Engineer: The target is a gamma-glutamylcyclotransferase family protein from Neoptera.

Target sequence: MNVTKVFVYGTLKQNEPNHYWILDKSEGFSRFICKAQTVEKYPLIIASRYNIPFLLDVPGQGHHVIGEVYEVDESMLKHLDVLEEHPDFYVREIREVQSENKRIDAWVYFIKKFRPNLLNEPFLEEYSSYGSHGKRYGEGENSHSSYDAQKDIQGIE

Starting minibinder sequence: MTAKRELRQLRFRLHAVLREIYGEEELAEAMREYLSGLRGLSDEDAVAEARAILEEAEREVRER

Predicted starting complex, target first:
């Protein structure tokens, strides 16, 4: 069984709204390894009408982002790619994260194309869907069938 | 709107509605059942199924 590591910082984390995706044993193998943080600083923001956490690929800005490392097989990685709409929306790349005294290479899902004013949003060190920011995941205008979070974030149309 | 983009929107809407129906404790299982029901469908068929599920769920919330 071929395994790789993925670092999750948002809704896939334990006790967060999409954690059930990474726990779904019918889709693949996963195992929690450790809590970690990114070696490099990145902006972690909450945006779009659905209050989605986005990690912007702007190294050196923001914080060393706190998250969780999971070991996953190829099937589970493909399942996570469905949720993140990789590579059309999030793009995953290998980055170094650190847990205690060890560094780990893990897949990290980034937004690489985004409207510049997203950098004016508050930068989070650690995401919580119930955090003090007050932005509950998934809340938005349900009457706007034309809304597209990807277009909103990317600043097109 | 592409079928994939529409499925993303429907998933967010359904997440909110199912949270209202089932509460936080059962939401994960409800969402897993929803996704399981779409497995193997073409994108277009998955959209049609997701719309039907959402409309039924929204109706249930309205009638409470």
């Amino acid at each position: 069984m071929n395994v790789t590591k993925v670092f999750v910082y948002g809704t896939l984390k334990q006790n967060e709204p999409n954690h059930y995706w990474i726990l779904d044993k019918s889709e693949g193998f996963s195992r929690f390894i450790c809590k970690a943080q990114t070696v490099e600083k990145y902006p972690l923001i909450i945006a779009s009408r659905y209050n989605i956490p986005f990690l912007l690929d702007v190294p050196g800005q923001g914080h060393h982002v706190i998250g969780e490392v999971y070991e996953v097989d190829e099937s589970m990685l493909k399942h996570l790619d469905v949720l993140e709409e990789h590579p059309d929306f999030y793009v995953r790349e290998i980055r170094e994260v650190q847990s205690e005294n060890k560094r780990i290479d893990a897949w990290v899902y980034f937004i690489k194309k985004f409207r510049p004013n997203l950098l004016n949003e508050p930068f989070l060190e650690e995401y919580s869907s119930y955090g003090s920011h007050g932005k509950r995941y998934g809340e938005g205008e349900n009457s706007h069938s034309s809304y597209d979070a990807q277009k909103d974030i990317q600043g097109i149309e | 709107m592409t079928a994939k983009r529409e499925l993303r929107q429907l998933r967010f809407r359904l997440h909110a509605v199912l949270r209202e129906i089932y509460g936080e404790e059962e939401l994960a299982e409800a969402m897993r059942e929803y996704l399981s029901g779409l497995r193997g469908l073409s994108d277009e068929d998955a959209v049609a199924e997701a719309r039907a599920i959402l409309e039924e769920a929204e109706r249930e919330v309205r009638e409470r």

Analyst: All structures and outcomes here are computed predictions, not measurements.

Engineer: What does R39E do, in a loop of the binder?

Analyst: It is disfavored by the calculation. The charge flips from positive to negative, but neither version docks reliably, so no contact explains the result. Arg39 stays.

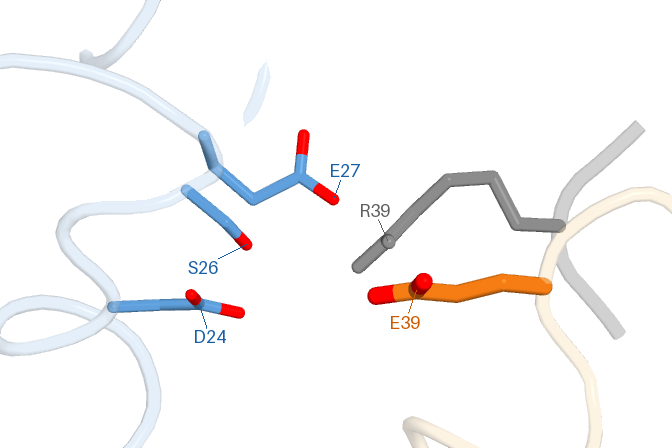
R39E near target Asp24, Ser26 and Glu27, with the old side chain gray, the new one orange and target residues blue. Dashes in these pictures mark polar contacts in a single prediction; the description keeps to bonds found in a majority of the models.

Engineer: What about R5K, in the binder's first helix?

Analyst: The calculation is essentially indifferent. Lysine keeps the positive charge, and the binder's placement remains uncertain. The parent sequence keeps Arg5.

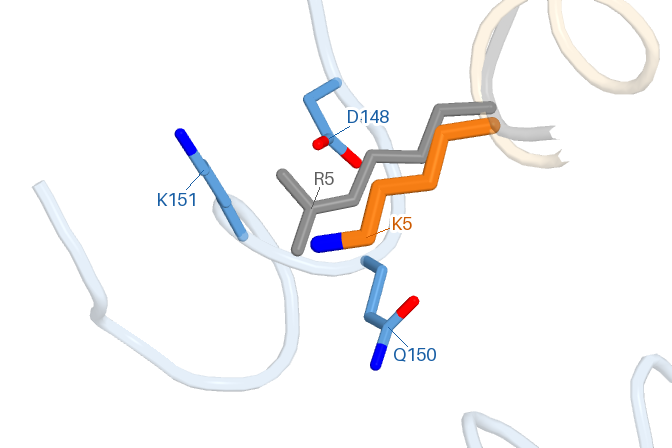
R5K with target Asp148, Gln150 and Lys151.

Engineer: And F12D, in the same helix?

Analyst: That is computed to be unfavorable. A small acid replaces a hydrophobic ring, though without a trustworthy complex I can't say what Phe12 touches. The substitution is dropped.

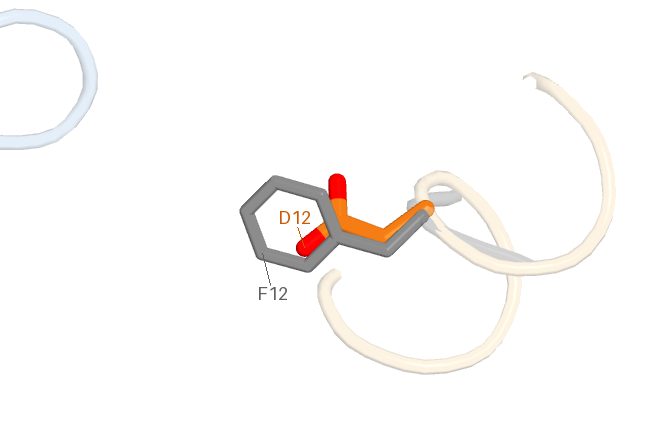
F12D, with the old binder overlaid on the new pose and no target residue near enough to draw.

Engineer: Does M1L matter, at the binder's N-terminus?

Analyst: It makes no real difference to the calculation. One hydrophobic side chain replaces another, the docking stays unresolved, and Met1 remains.

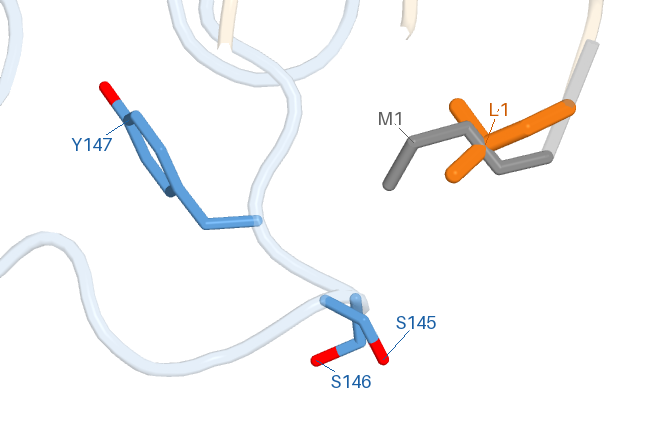
M1L with target Ser145, Ser146 and Tyr147.

Engineer: How does R11W fare in the first helix?

Analyst: The calculation disfavors it. A bulky ring replaces a flexible, charged side chain, but neither model is reliable enough to show why that hurts. Arg11 is retained.

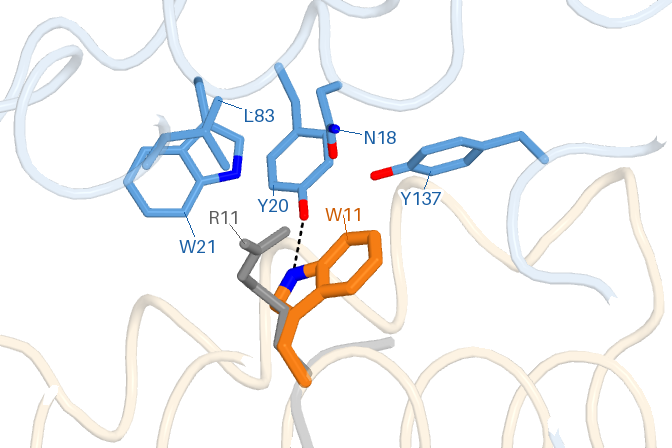
R11W with target Tyr20, Trp21, Leu83 and Tyr137.

Engineer: What happens with M31I, in the second helix?

Analyst: This variant is computed to be unfavorable. Isoleucine branches near the backbone and suits helices less well than methionine. That may contribute, but there is still no dependable interface to inspect. Met31 stays.

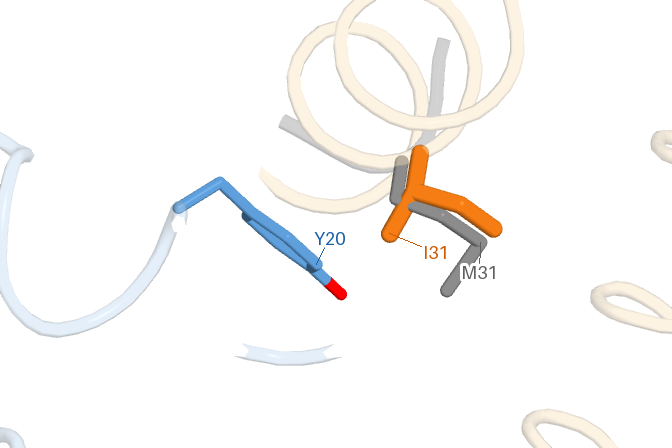
M31I beside target Tyr20.

Engineer: What about F12Y?

Analyst: It is strongly favored by the calculation and enters the parent sequence. Where the Phe12 design has no settled placement, binder Tyr12 rests against target Tyr50, Ile52 and Tyr137. An aromatic ring plausibly suits that largely hydrophobic patch. Yet phenylalanine has the ring too, and the added hydroxyl shows no hydrogen bond to the target, so the contacts don't explain the size of the gain.

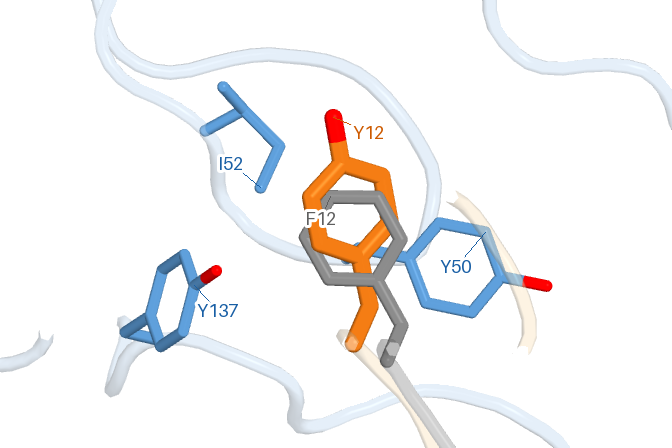
F12Y with target Tyr50, Ile52 and Tyr137.

Engineer: How does E24Y do, in the second helix?

Analyst: It is computed to be unfavorable. Binder Glu24 lies against target Tyr130, hydrogen-bonds to it and forms a salt bridge with target Arg136. Tyrosine preserves the Tyr130 interactions but has no charge to pair with the arginine. In this parent sequence, that probably amounts to a loss with nothing in return, and Glu24 stays.

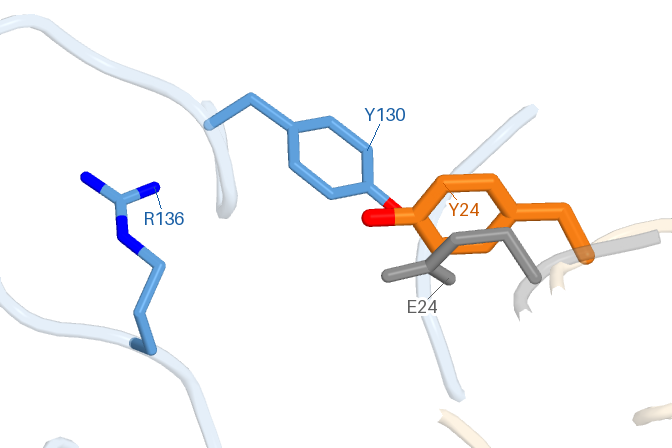
E24Y with target Tyr130 and Arg136.

Engineer: What about H15Y/A28Q, one substitution in each helix?

Analyst: The calculation favors the pair by a wide margin, and both carry forward. Binder Tyr15 sits against target Pro17 and Tyr137, as His15 does. At binder position 28, alanine simply contacts target Tyr20, while glutamine also hydrogen-bonds to the backbone of target Glu16, Pro17 and Tyr20. Binder Gln9 loses touch with target Asp148. The new hydrogen bonds are an appealing explanation, since an amide can both donate and accept them, but this variant can't divide the credit.

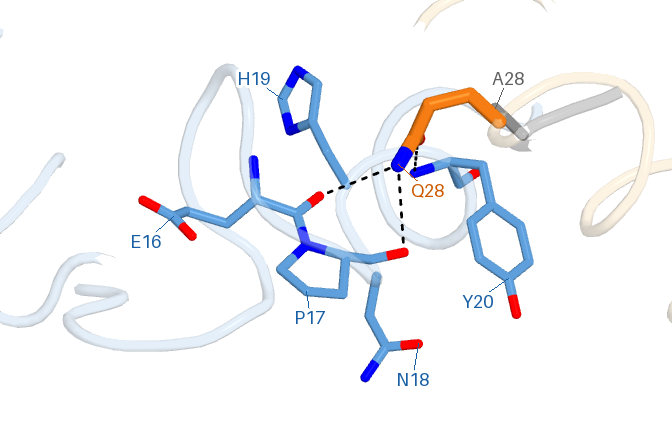
A28Q with target Glu16, Pro17 and Tyr20.

Engineer: And E20F/Q28S?

Analyst: That variant is computed to be highly unfavorable and is discarded. In the binder's first helix, Glu20 only grazes target Arg136, and Phe20 finds no consistent partner. Binder Ser28 loses the glutamine's backbone hydrogen bonds and merely brushes target Tyr20. Serine is polar but probably too short to reach, although the phenylalanine may share the blame.

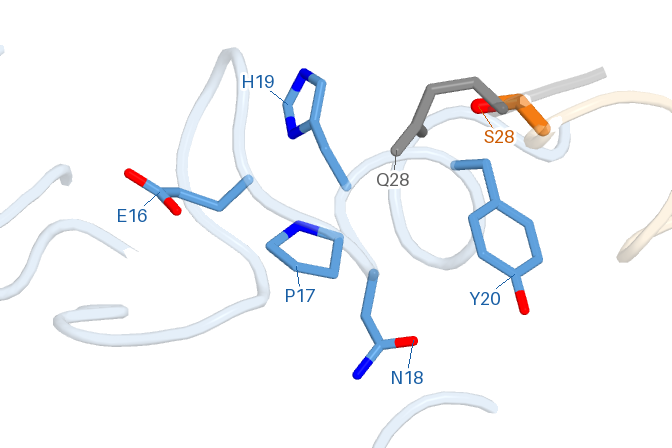
Q28S with target Glu16, Pro17 and Tyr20.

Engineer: What does Y12F/Y15W do?

Analyst: It is heavily disfavored by the calculation, so both tyrosines stay. Binder Phe12 still meets target Tyr50, Ile52 and Tyr137, and binder Trp15 still meets target Pro17 and Tyr137. The differences appear toward the binder's N-terminus: Met1 leaves target Asp148, Arg5 trades its packing against target Gln150 for Asp148, and Arg8 loses a hydrogen bond to Gln150. The missing hydroxyls or the larger ring might alter how the helix sits, but neither substitution is isolated here.

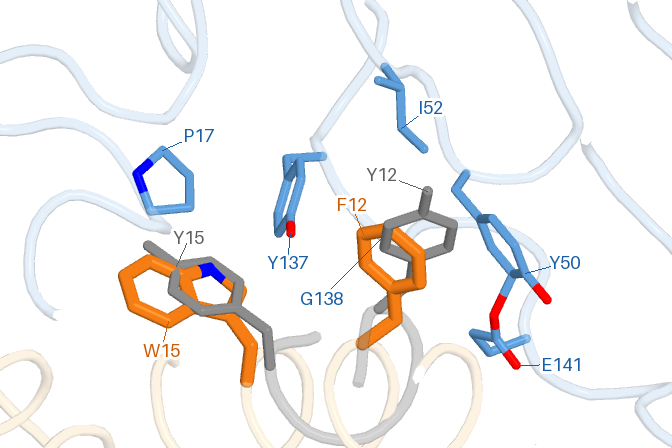
Y12F/Y15W with target Pro17, Tyr50, Ile52 and Tyr137.

Engineer: How does E24Y fare in the present parent sequence?

Analyst: Here it is favored by the calculation, and it is adopted. With Tyr15 and Gln28 in the binder, Glu24 has only a glancing contact with target Tyr130 and no salt bridge to give up. Tyr24 lies along target Asn15 and Glu16 and hydrogen-bonds to their backbone. That apparently outweighs losing the hydrogen bond from binder Gln28 to target Glu16 and the salt bridge from binder Arg39 to target Asp24. The same substitution can go either way, depending on the surrounding interface.

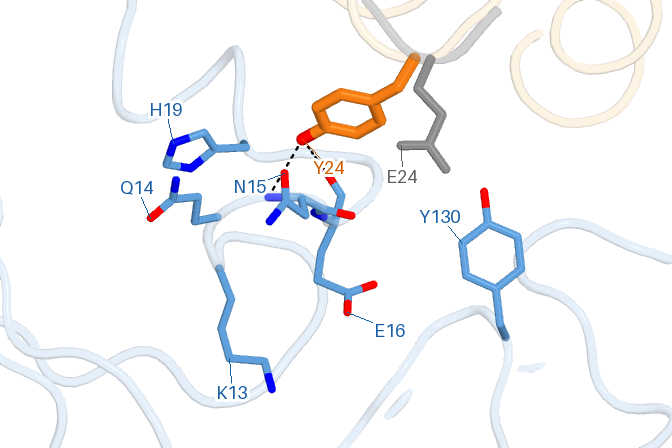
E24Y with target Asn15, Glu16 and Tyr130.

Engineer: What about Q28P?

Analyst: The calculation strongly disfavors it, and Gln28 remains. Proline loses the hydrogen bonds to the backbone of target Pro17 and Tyr20 and scarcely reaches Tyr20. Binder Tyr24 also slips from target Asn15 and Glu16 toward Tyr130. New contacts, from binder Gln9 to target Asp148 and a salt bridge from binder Glu20 to target Arg136, don't compensate. Proline lacks the backbone NH that a helix uses, so it may distort the second helix as well as removing the side-chain amide.

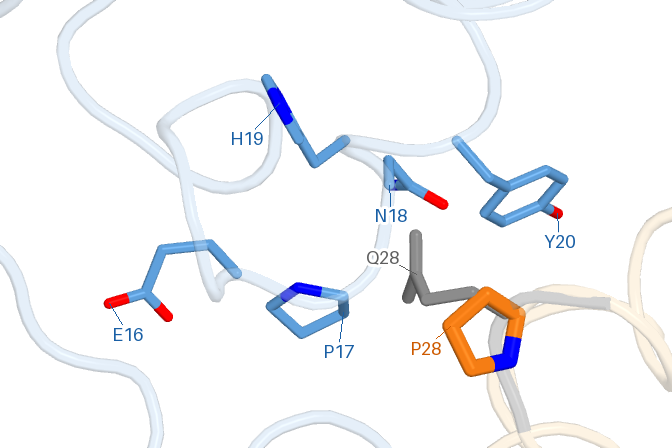
Q28P with target Glu16, Pro17 and Tyr20.

Engineer: And Y12N?

Analyst: It is computed to be unfavorable, so Tyr12 stays. Binder Asn12 still touches target Tyr50 and gains a hydrogen bond to Tyr137, but it no longer packs with Ile52 or Tyr137. Binder Gln9 loses its hydrogen bond to target Tyr50, while binder Arg32 picks up a contact with target Asp24. I infer that a small polar group can't make up for the surface tyrosine covers.

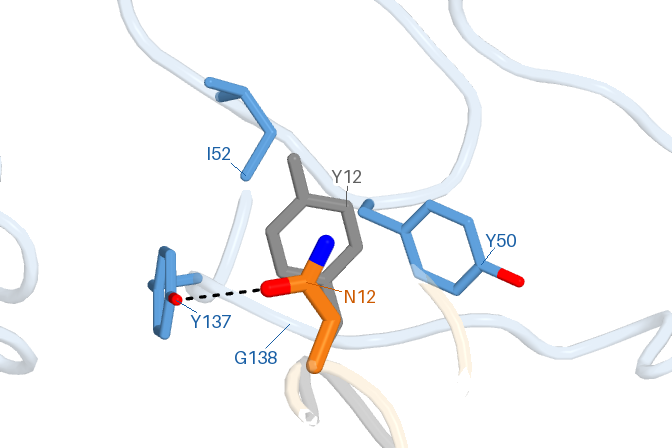
Y12N with target Tyr50, Ile52 and Tyr137.

Engineer: What comes of Y12R/A16V, both in the first helix?

Analyst: The pair is sharply disfavored by the calculation and is not kept. Binder Arg12 retains target Tyr50 and Tyr137 and forms a salt bridge with Glu141, but loses Ile52. Binder Val16 contacts target Gly138, as alanine does. The whole binder shifts: its Met1 leaves target Asp148, its Arg5 moves from target Gln150 and Lys151 to a salt bridge with Glu85, and its Arg13 meets target Glu141. Either the charge at 12 or the extra bulk at 16 could be responsible, and the new salt bridges don't rescue the variant.

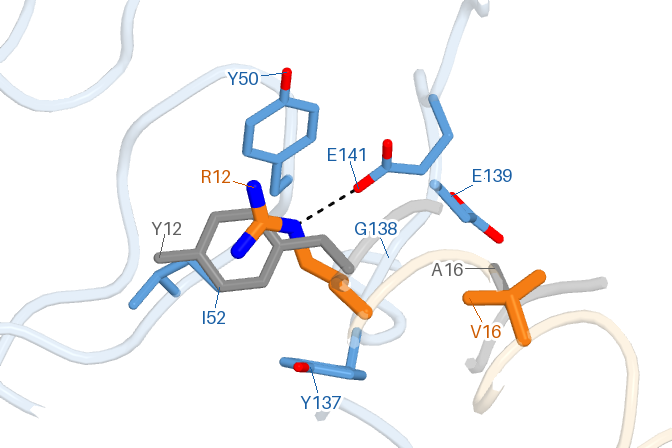
Y12R/A16V with target Tyr50, Ile52, Tyr137, Gly138 and Glu141.

Engineer: How about L35F, in the second helix?

Analyst: It is computed to be roughly neutral. Binder Leu35 rests on target Trp21. Phenylalanine keeps that contact and extends to target His79, while binder Arg11 gains contact with target Leu83. The site seems to accept either hydrophobic side chain, but the added contacts bring no clear benefit, so Leu35 stays.

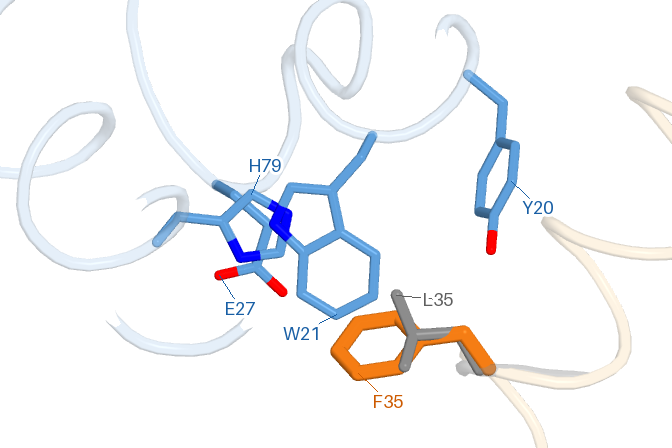
L35F with target Trp21 and His79.

Engineer: Which design is best overall?

Analyst: The one carrying F12Y/H15Y/E24Y/A28Q. The calculation greatly favors it over the starting design and predicts its interface with confidence.

Final sequence: MTAKRELRQLRYRLYAVLREIYGYEELQEAMREYLSGLRGLSDEDAVAEARAILEEAEREVRER

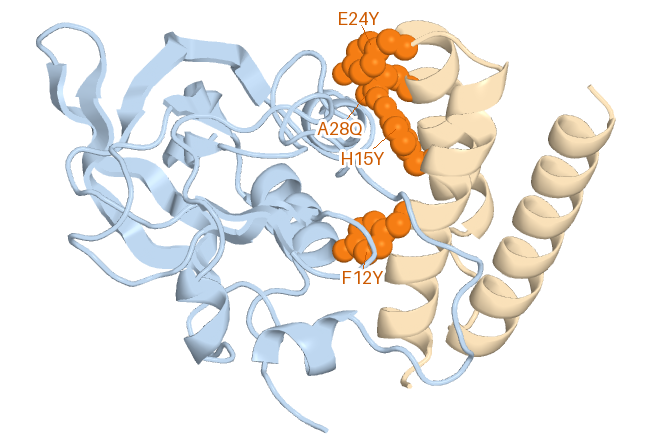
The final complex, with the target pale blue, the binder pale orange and side chains that differ from the start as orange spheres.

Engineer: So what does this target want from a binder?

Analyst: The predictions favor tyrosine at binder position 12, covering target Tyr50, Ile52 and Tyr137, and glutamine at 28, reaching the target backbone at Pro17 and Tyr20. They support tyrosine at 15, against target Pro17 and Tyr137, though it is never assessed alone. With those in place, they favor tyrosine at 24, along target Asn15 and Glu16.

Around that core, the model has binder Met31 on target Tyr20 and binder Leu35 on target Trp21, where phenylalanine does about as well. Binder Gln9 hydrogen-bonds to target Tyr50, and binder Arg5, Arg8 and Arg39 pair with target Asp148, Glu85 and Glu27, respectively, though the value of each is untested in the final complex.

The predictions argue against phenylalanine or small polar residues at 12 and proline at 28, and against the combinations E20F/Q28S, Y12F/Y15W and Y12R/A16V. Overall, they favor aromatic packing together with polar groups that reach the target's backbone, and they don't reward an extra hydrogen bond or salt bridge that comes at the cost of that fit.